# Tuning a nanobody against an HMA domain

Target, an HMA domain-containing protein: MTLALMALKLKVPNIACEDCAAKISNSIHVMEPDAKVDVDVSDKTVTVESAASEESIKQIIVAAGYQIEGY

Starting nanobody (VHH): QVQLQESGGGLVQPGGSLRLSCAASGFTVSLYITGWFRQAPGKEREFVAASGEFIGSTNYADSVKGRFTISTDNAKNTVYLQMNSLNSGDTAVYYCAARIFTRSDVRNEENYKYWGQGTQVTVSS

Predicted structure:
């Protein structure tokens, strides 16, 4: 039986435009090139599948200048 | 609003050259992978070229390698396609497209979110 990686789903309320989505995705992929990143600008959510810890991913997003709800 | 607007198409003789421009508004081209696709009458749209700061190298369709060059001017927020040594097989509507950086195939049009309206290139004597 193979365990699948769980996706980390984050609310990022200050996503406002497509450039925001691009910046978040680029920042994650620079640090984790194999990550799967989905940014929904309408819902202001970021979904990440990565080998990195949740804390590492959250810190990358915060360092890029974005807020994570509940963090 | 994100928009892409192509220009520079026209009628050209075989062996001639054209430079297509793709002016972007509502987003910063240096944050994206940008590409050119083309569609000849009665054919499926096909990949021509893609470039992006994060993908390390430009990609060209085999049919255009050595003849076409993709480039960007970040100050003008514009992507270019320099087309040299044109032949009748290059006649098509050329589309500019943009996507975010991922490891997904840059040649697959389904991975591109934003598209221009197209500019006609016709190669005939």
């Amino acid at each position: 039986m193979t365990l699948a990686l769980m996706a980390l789903k984050l609310k990022v309320p200050n996503i406002a435009c497509e450039d925001c989505a691009a910046k978040i995705s680029n920042s994650i992929h620079v640090m984790e090139p194999d990550a799967k990143v989905d940014v929904d600008v309408s819902d202001k959510t970021v979904t990440v599948e990565s080998a990195a810890s949740e804390e590492s991913i959250k810190q990358i997003i915060v360092a890029a200048g974005y807020q994570i709800e509940g963090y | 609003q994100v928009q892409l607007q192509e220009s520079g198409g026209g009628l050209v003789q075989p062996g001639g050259s054209l430079r297509l421009s793709c002016a972007a508004s509502g987003f910063t081209v240096s944050l994206y992978i940008t590409g050119w696709f083309r569609q000849a009458p009665g054919k499926e749209r096909e990949f021509v070229a893609a470039s992006g700061e994060f993908i390390g190298s430009t990609n060209y369709a085999d049919s255009v390698k050595g003849r076409f060059t993709i480039s960007t001017d970040n100050a003008k927020n514009t992507v270019y396609l320099q087309m040299n040594s044109l032949n009748s097989g290059d006649t098509a509507v050329y589309y500019c497209a943009a996507r975010i950086f991922t490891r997904s195939d840059v040649r697959n049009e389904e991975n591109y979110k934003y598209w221009g309206q197209g500019t006609q290139v016709t190669v005939s004597s």

The site on the target combined a helical face, running from acidic Glu18 and Asp19 past Ala22 and Asn26 to His29 and Val30, with the loop and strand that follow, through Asp38. In the starting model, the nanobody's CDR1 covered the acidic end, CDR2 rested on Asn26, and CDR3 reached from Glu18 to the loop beyond the helix.

Residues are numbered sequentially along each chain, without an antibody scheme. All structures and binding outcomes here were computational estimates, and none was measured. Each candidate was compared with the parent sequence, meaning the best design up to that point.

## CDR3 and CDR2 at the far end of the helix

The first candidate carried R103G in CDR3 and was predicted to stabilize the complex greatly. Arg103 had leaned on target Pro33 and formed a salt bridge with Asp34, whereas glycine only grazed His29, Ala35 and Lys36. The gains appeared elsewhere: binder Thr102 made a backbone-to-backbone hydrogen bond with target Val37, Ile100 met target Ala21, and Phe54 reached target His29. Removing the long side chain probably let CDR3 settle against the strand, which seemed to be worth more than the salt bridge. This candidate became the parent sequence.

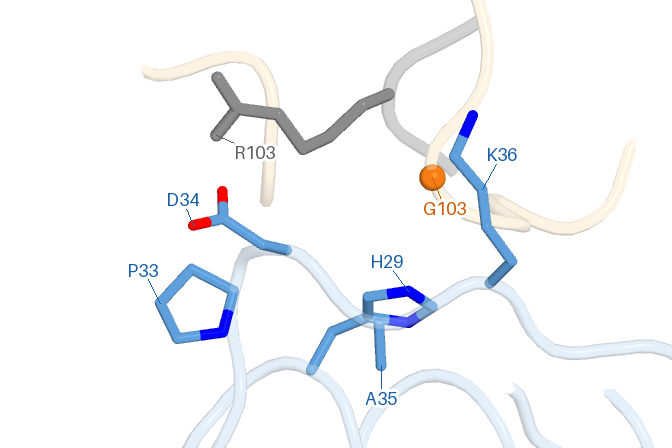
R103G beside target His29 and Pro33 to Lys36, with the old side chain in gray, the new residue in orange and target residues in blue. Only one of the repeated predictions is pictured each time, with dashes for its possible hydrogen bonds; the text follows the consensus of the predictions, so the two can differ.

Next came I55L and S57I in CDR2 with F101Y in CDR3, together predicted to stabilize the complex. Leu55 rested against target His29, where Ile55 had made no lasting contact, while position 57 stayed off the target. Tyr101 did what phenylalanine had done, lying against target His29 and hydrogen bonding to Ser25 through its backbone. Binder Phe54 gave up its own His29 contact. No single substitution could be credited from this comparison, and all three were carried forward.

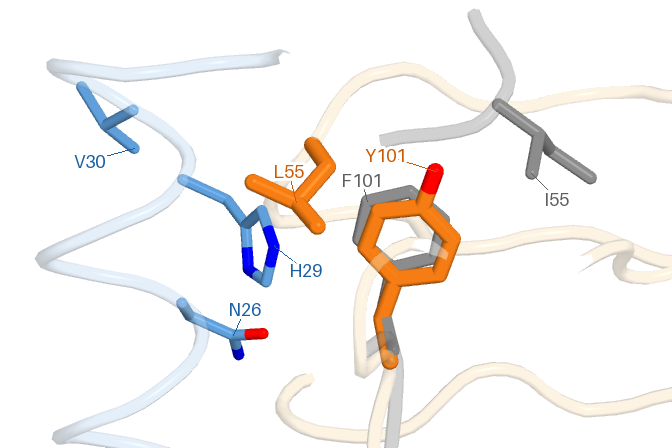
F101Y and I55L near target Asn26, His29 and Val30.

L55Y was predicted to destabilize the complex severely. Locally the tyrosine looked useful, keeping target His29 and adding packing and a hydrogen bond at Asn26. However, binder Tyr32 lost its hold on target Asp19. The larger ring may have shifted the nanobody enough to loosen CDR1, so the local gain came at a cost farther along the helix.

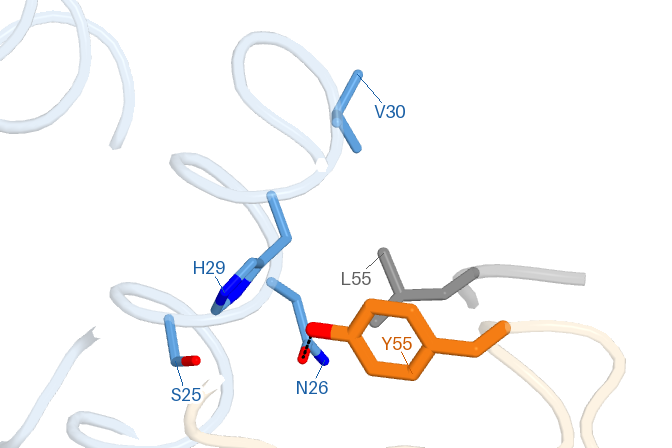
L55Y with target Ser25, Asn26, His29 and Val30.

## CDR1 and CDR3 along the helix and strand

Combining Y32K, F54H and L55N gave a large predicted destabilization. In the parent sequence, Tyr32 lay across target Glu18, Asp19 and Ala22, hydrogen bonding to the backbone of both acidic residues and to the Asp19 side chain. Phe54 covered target Asn26 and Val30, and Leu55 covered His29. The candidate could not be placed reliably, so its contacts were unknown. Lysine might seem suited to an acidic patch, but making all three packing residues more polar plausibly removed too much fitted surface.

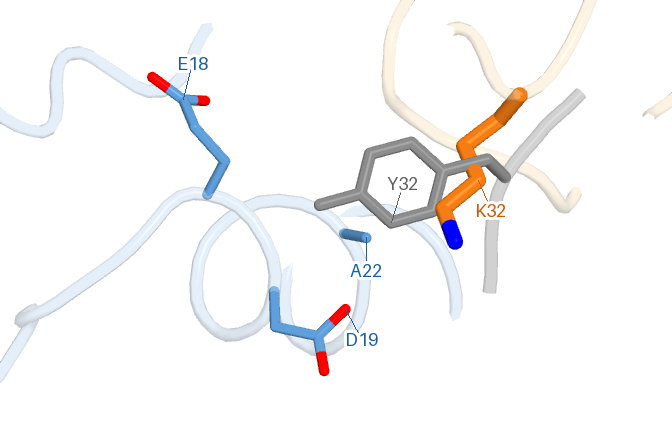
Y32K by target Glu18, Asp19 and Ala22.

With E109D in CDR3, predicted stability was essentially unchanged. Neither acid engaged the target consistently, so shortening the side chain while keeping its charge presumably had little to disturb. Glu109 was retained.

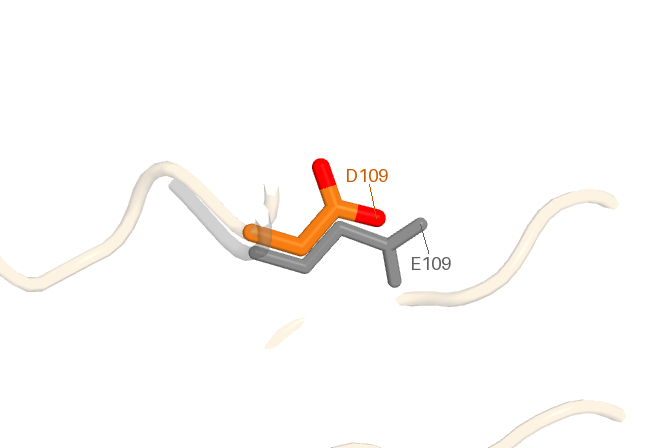
E109D, with no target residue near enough to be drawn.

Y32L, on its own, was predicted to destabilize the complex sharply, and the model found no dependable binding arrangement. Leucine offers nonpolar bulk but has neither a flat ring nor a hydrogen-bonding side chain. That suggested the surface around target Glu18 and Asp19 needed more than hydrophobic cover from this position.

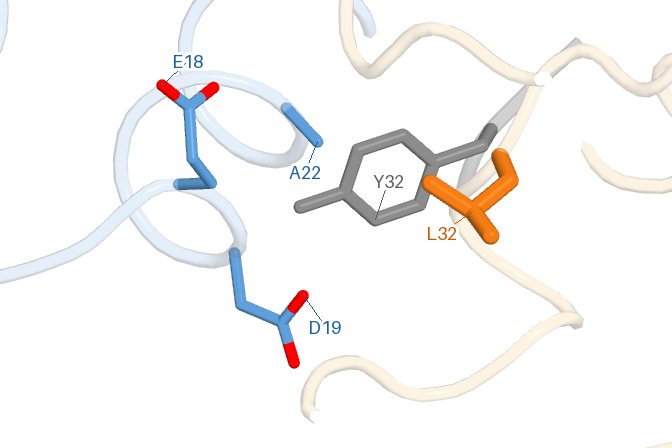
Y32L laid onto the earlier design's pose, beside target Glu18, Asp19 and Ala22.

For T102L, the prediction was a strongly destabilized complex. Leucine kept both the backbone hydrogen bond and the packing with target Val37, and the only loss was binder Tyr32's packing against target Asp19. Those contacts did not account well for so large an effect. A compact side chain may have suited the loop's shape better.

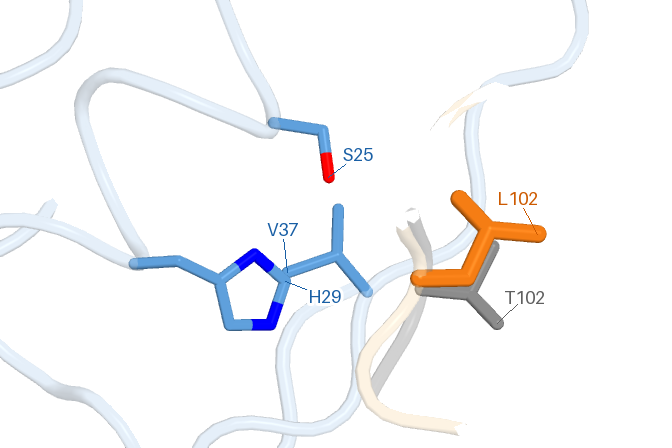
T102L among target Ser25, His29 and Val37.

Pairing Y32H with Y114N left predicted stability about where it was. His32 still lay against target Glu18 and Ala22 and hydrogen bonded to Asp19, though without tyrosine's bonds to the target backbone. Asn114 dropped the packing and hydrogen bond that Tyr114 had made with target Glu18, and binder Lys113 lost its salt bridge to the same residue.

Unless the two substitutions offset each other, a polar ring was enough at position 32 and those CDR3 contacts with Glu18 were dispensable. Exposed polar pairs often contribute little because water competes for both partners. Neither substitution was kept.

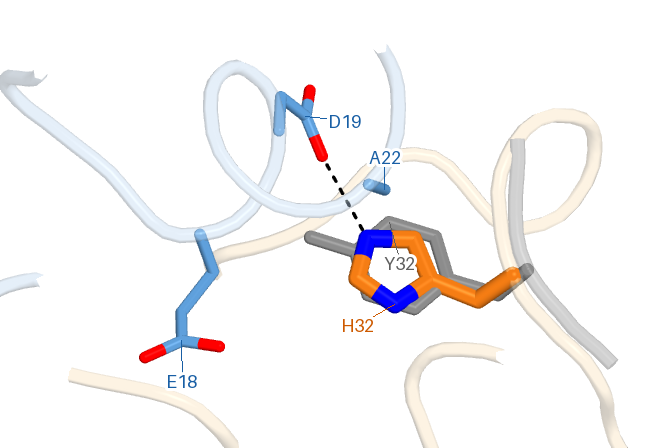
Y32H next to target Glu18, Asp19 and Ala22.

I100D was predicted to destabilize the complex heavily. Ile100 had covered target Ala21 and Ala22, whose methyl groups form a small nonpolar patch, and no trustworthy pose emerged with aspartate. A carboxylate there would probably have had to shed water without gaining a partner, while also sitting near the negative charge of target Glu18.

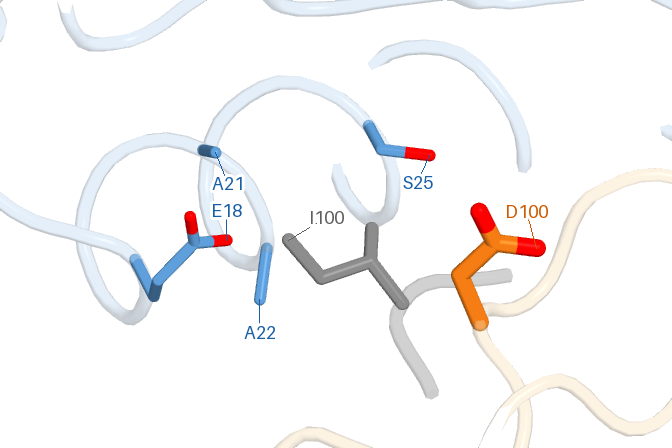
I100D facing target Glu18, Ala21, Ala22 and Ser25.

## CDR2 and its neighboring loops

A candidate with Y32L, L55F and G103N was predicted to be much less stable in complex. It had no well-defined pose to compare with the parent sequence, in which Tyr32 held the acidic patch, Leu55 touched target His29, and the Gly103 backbone hydrogen bonded to target Lys36. Y32L had been very damaging alone, so this result said little about the other two substitutions.

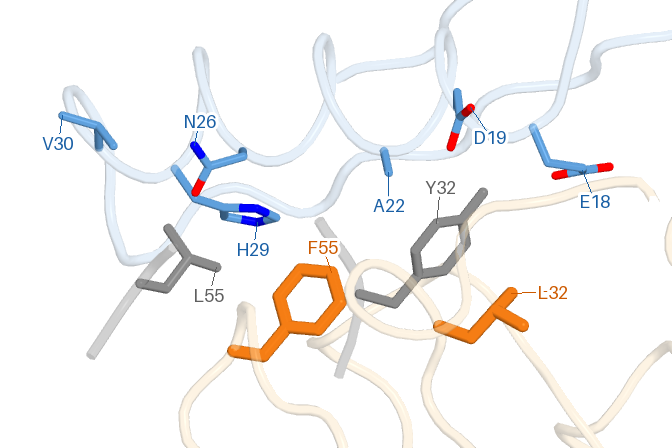
Y32L and L55F along target Glu18, Asp19, Ala22, Asn26, His29 and Val30.

Y32P, F54Y and Y114L together brought a large predicted destabilization, again with no reliable placement. The substitutions replaced the Tyr32 ring at target Asp19, the Phe54 ring at Asn26 and Val30, and the Tyr114 ring at Glu18. Proline was a reasonable suspect, since it restricts the backbone and cannot reproduce tyrosine's hydrogen bonds, but its effect was not isolated.

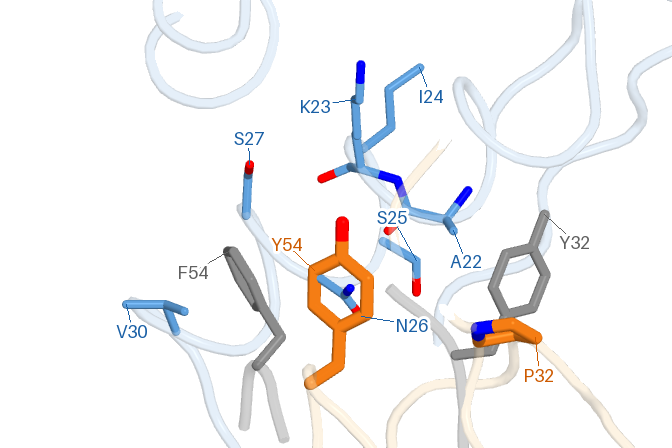
Y32P and F54Y laid onto the earlier design's pose, with target Ala22 through Ser27 and Val30.

L55I, a return to the starting residue, made no appreciable difference to predicted stability. Ile55 only brushed target Val30 instead of resting on His29, and binder Phe54 lost its Val30 contact. Leucine stayed in the parent sequence, but the reversion suggested that the earlier gain from three substitutions owed more to S57I, F101Y or both than to I55L.

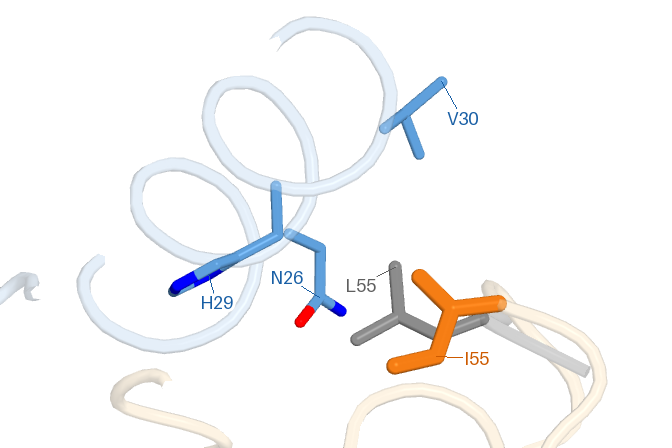
L55I alongside target Asn26, His29 and Val30.

At the same position, L55S was predicted to destabilize the complex. Serine made no persistent contact with the target. Losing target His29 could hardly be the whole reason, because isoleucine had lost it without penalty. Taken together, the single substitutions suggested a preference for a medium aliphatic side chain, with serine too small or polar and tyrosine too bulky.

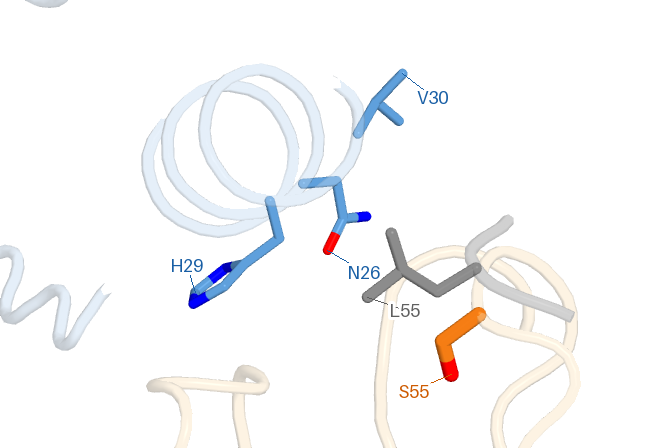
L55S alongside target Asn26, His29 and Val30.

F54Y with G103A was predicted to destabilize the complex markedly. Tyr54 covered target Asn26 and Val30 just as phenylalanine had. Ala103, however, lost glycine's backbone hydrogen bond to target Lys36 and merely skimmed His29 and Pro33 to Ala35. The backbone bond between binder Thr102 and target Val37 also disappeared. Since that bond had first appeared with glycine at 103, even a methyl group may have kept the loop off the strand, although a cost from Tyr54 could not be excluded.

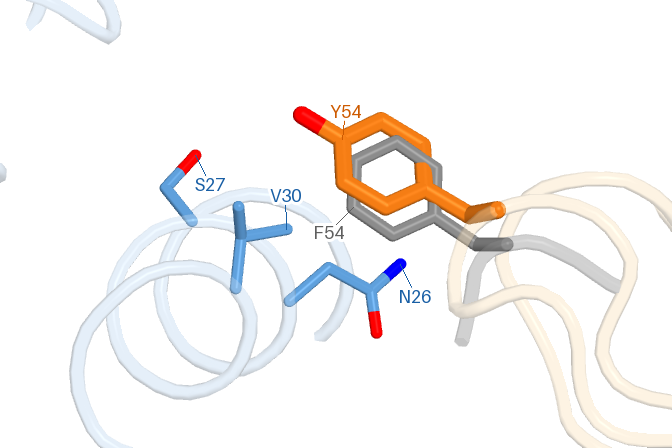
F54Y against target Asn26, Ser27 and Val30.

## The strand edge and the middle of the helix

T34M in CDR1 and S104R in CDR3 were jointly predicted to stabilize the complex. Binder position 34 had no sustained target contact before or after. Ser104 had scarcely reached target Lys36, whereas arginine lay along that residue and formed a salt bridge with target Asp38. Arginine suits such a spot because its long stem can pack while its charged tip reaches an acid. That made S104R the likelier contributor, though Met34 might have helped within the nanobody. Both entered the parent sequence.

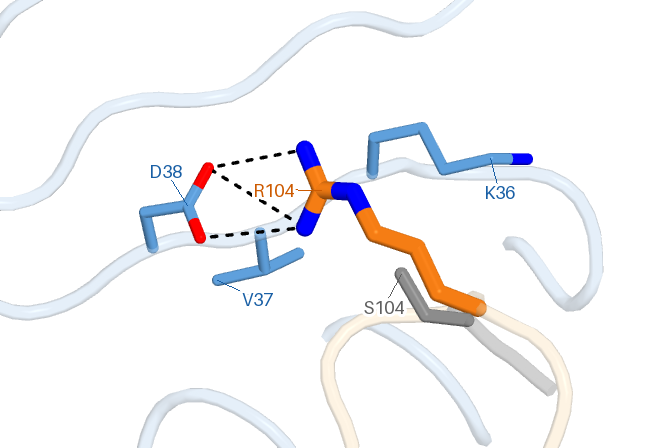
S104R beside target Lys36, Val37 and Asp38.

The CDR1 substitution L31H produced a large predicted destabilization. His31 kept the backbone hydrogen bond to target Asn26 but lost leucine's packing against Asp19 and Lys23. Nearby, binder Thr28 lost its backbone bond to target Asp19, and Tyr32 lost both its Glu18 packing and its bond to the Asp19 backbone. Charged residues have nonpolar stems, and leucine's fit against those stems probably helped seat the whole loop.

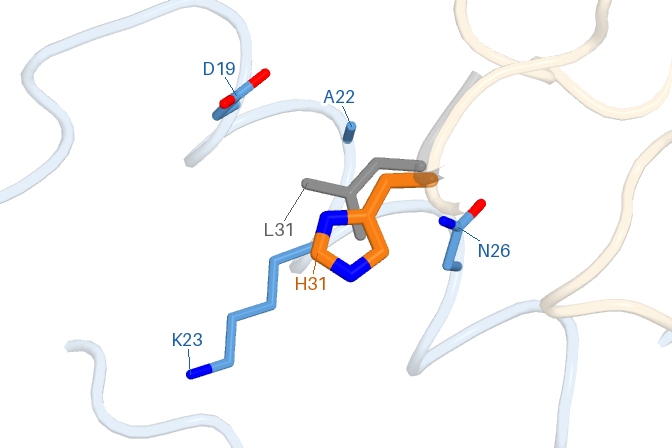
L31H among target Asp19, Ala22, Lys23 and Asn26.

G52N in CDR2 combined with T102S in CDR3 was predicted to destabilize the complex. Asn52 made glancing contact with target Asn26, where glycine had made no steady contact, and Ser102 preserved the backbone bond to target Val37. Binder Arg99 gained a salt bridge to target Asp38, and Tyr32 gained a hydrogen bond to Glu18. However, Tyr32 lost its hydrogen bonds to target Asp19, and Phe54 came off Val30. The exchange appeared unfavorable, but neither substitution could be singled out, and both were dropped.

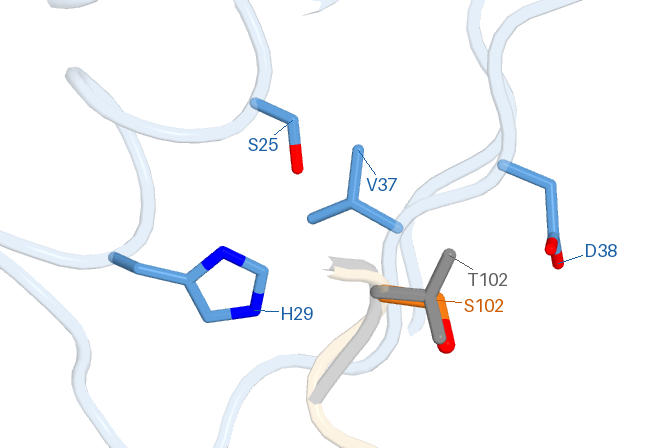
T102S near target Ser25, His29, Val37 and Asp38.

## The interface as a whole

The best design carried T34M, I55L, S57I, F101Y, R103G and S104R, and was predicted to form a far more stable complex than the starting nanobody, with a confidently modelled interface.

Final nanobody: QVQLQESGGGLVQPGGSLRLSCAASGFTVSLYIMGWFRQAPGKEREFVAASGEFLGITNYADSVKGRFTISTDNAKNTVYLQMNSLNSGDTAVYYCAARIYTGRDVRNEENYKYWGQGTQVTVSS

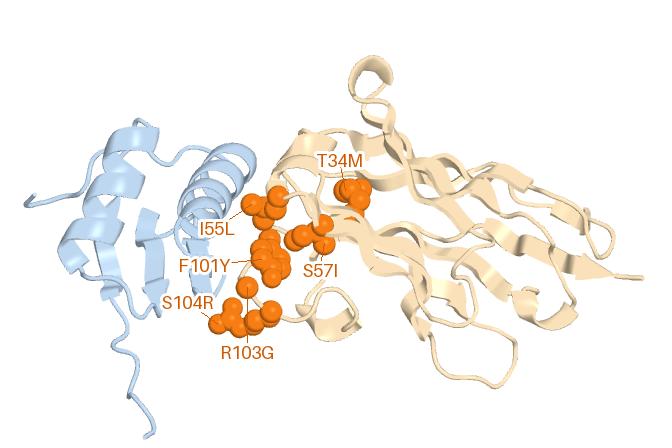
The whole final complex, with the target in pale blue, the binder in pale orange and side chains that differ from the start as orange spheres.

At the acidic end of the target helix, the predictions favored a hydrogen-bonding ring at binder position 32, either tyrosine or apparently histidine, supported by Leu31 against target Asp19 and Lys23 and by Thr28 bonding to Asp19. Along the helix they favored nonpolar cover: Ile100 over target Ala21 and Ala22, Phe54 over Asn26 and Val30, an aromatic residue at 101 against His29, and leucine or isoleucine at 55. At the strand, they favored compact Thr102 pairing its backbone with target Val37, glycine at 103, and probably Arg104 reaching target Asp38.

The predictions argued against leucine at binder positions 32 and 102, histidine at 31, an acid at 100, tyrosine or serine at 55, and probably any side chain at 103. Contacts from Lys113 and Tyr114 to target Glu18 looked more negotiable. Candidates that gained new polar contacts while loosening Tyr32's hold on target Asp19 were predicted to be less stable, so the models favored additions that left that anchor in place.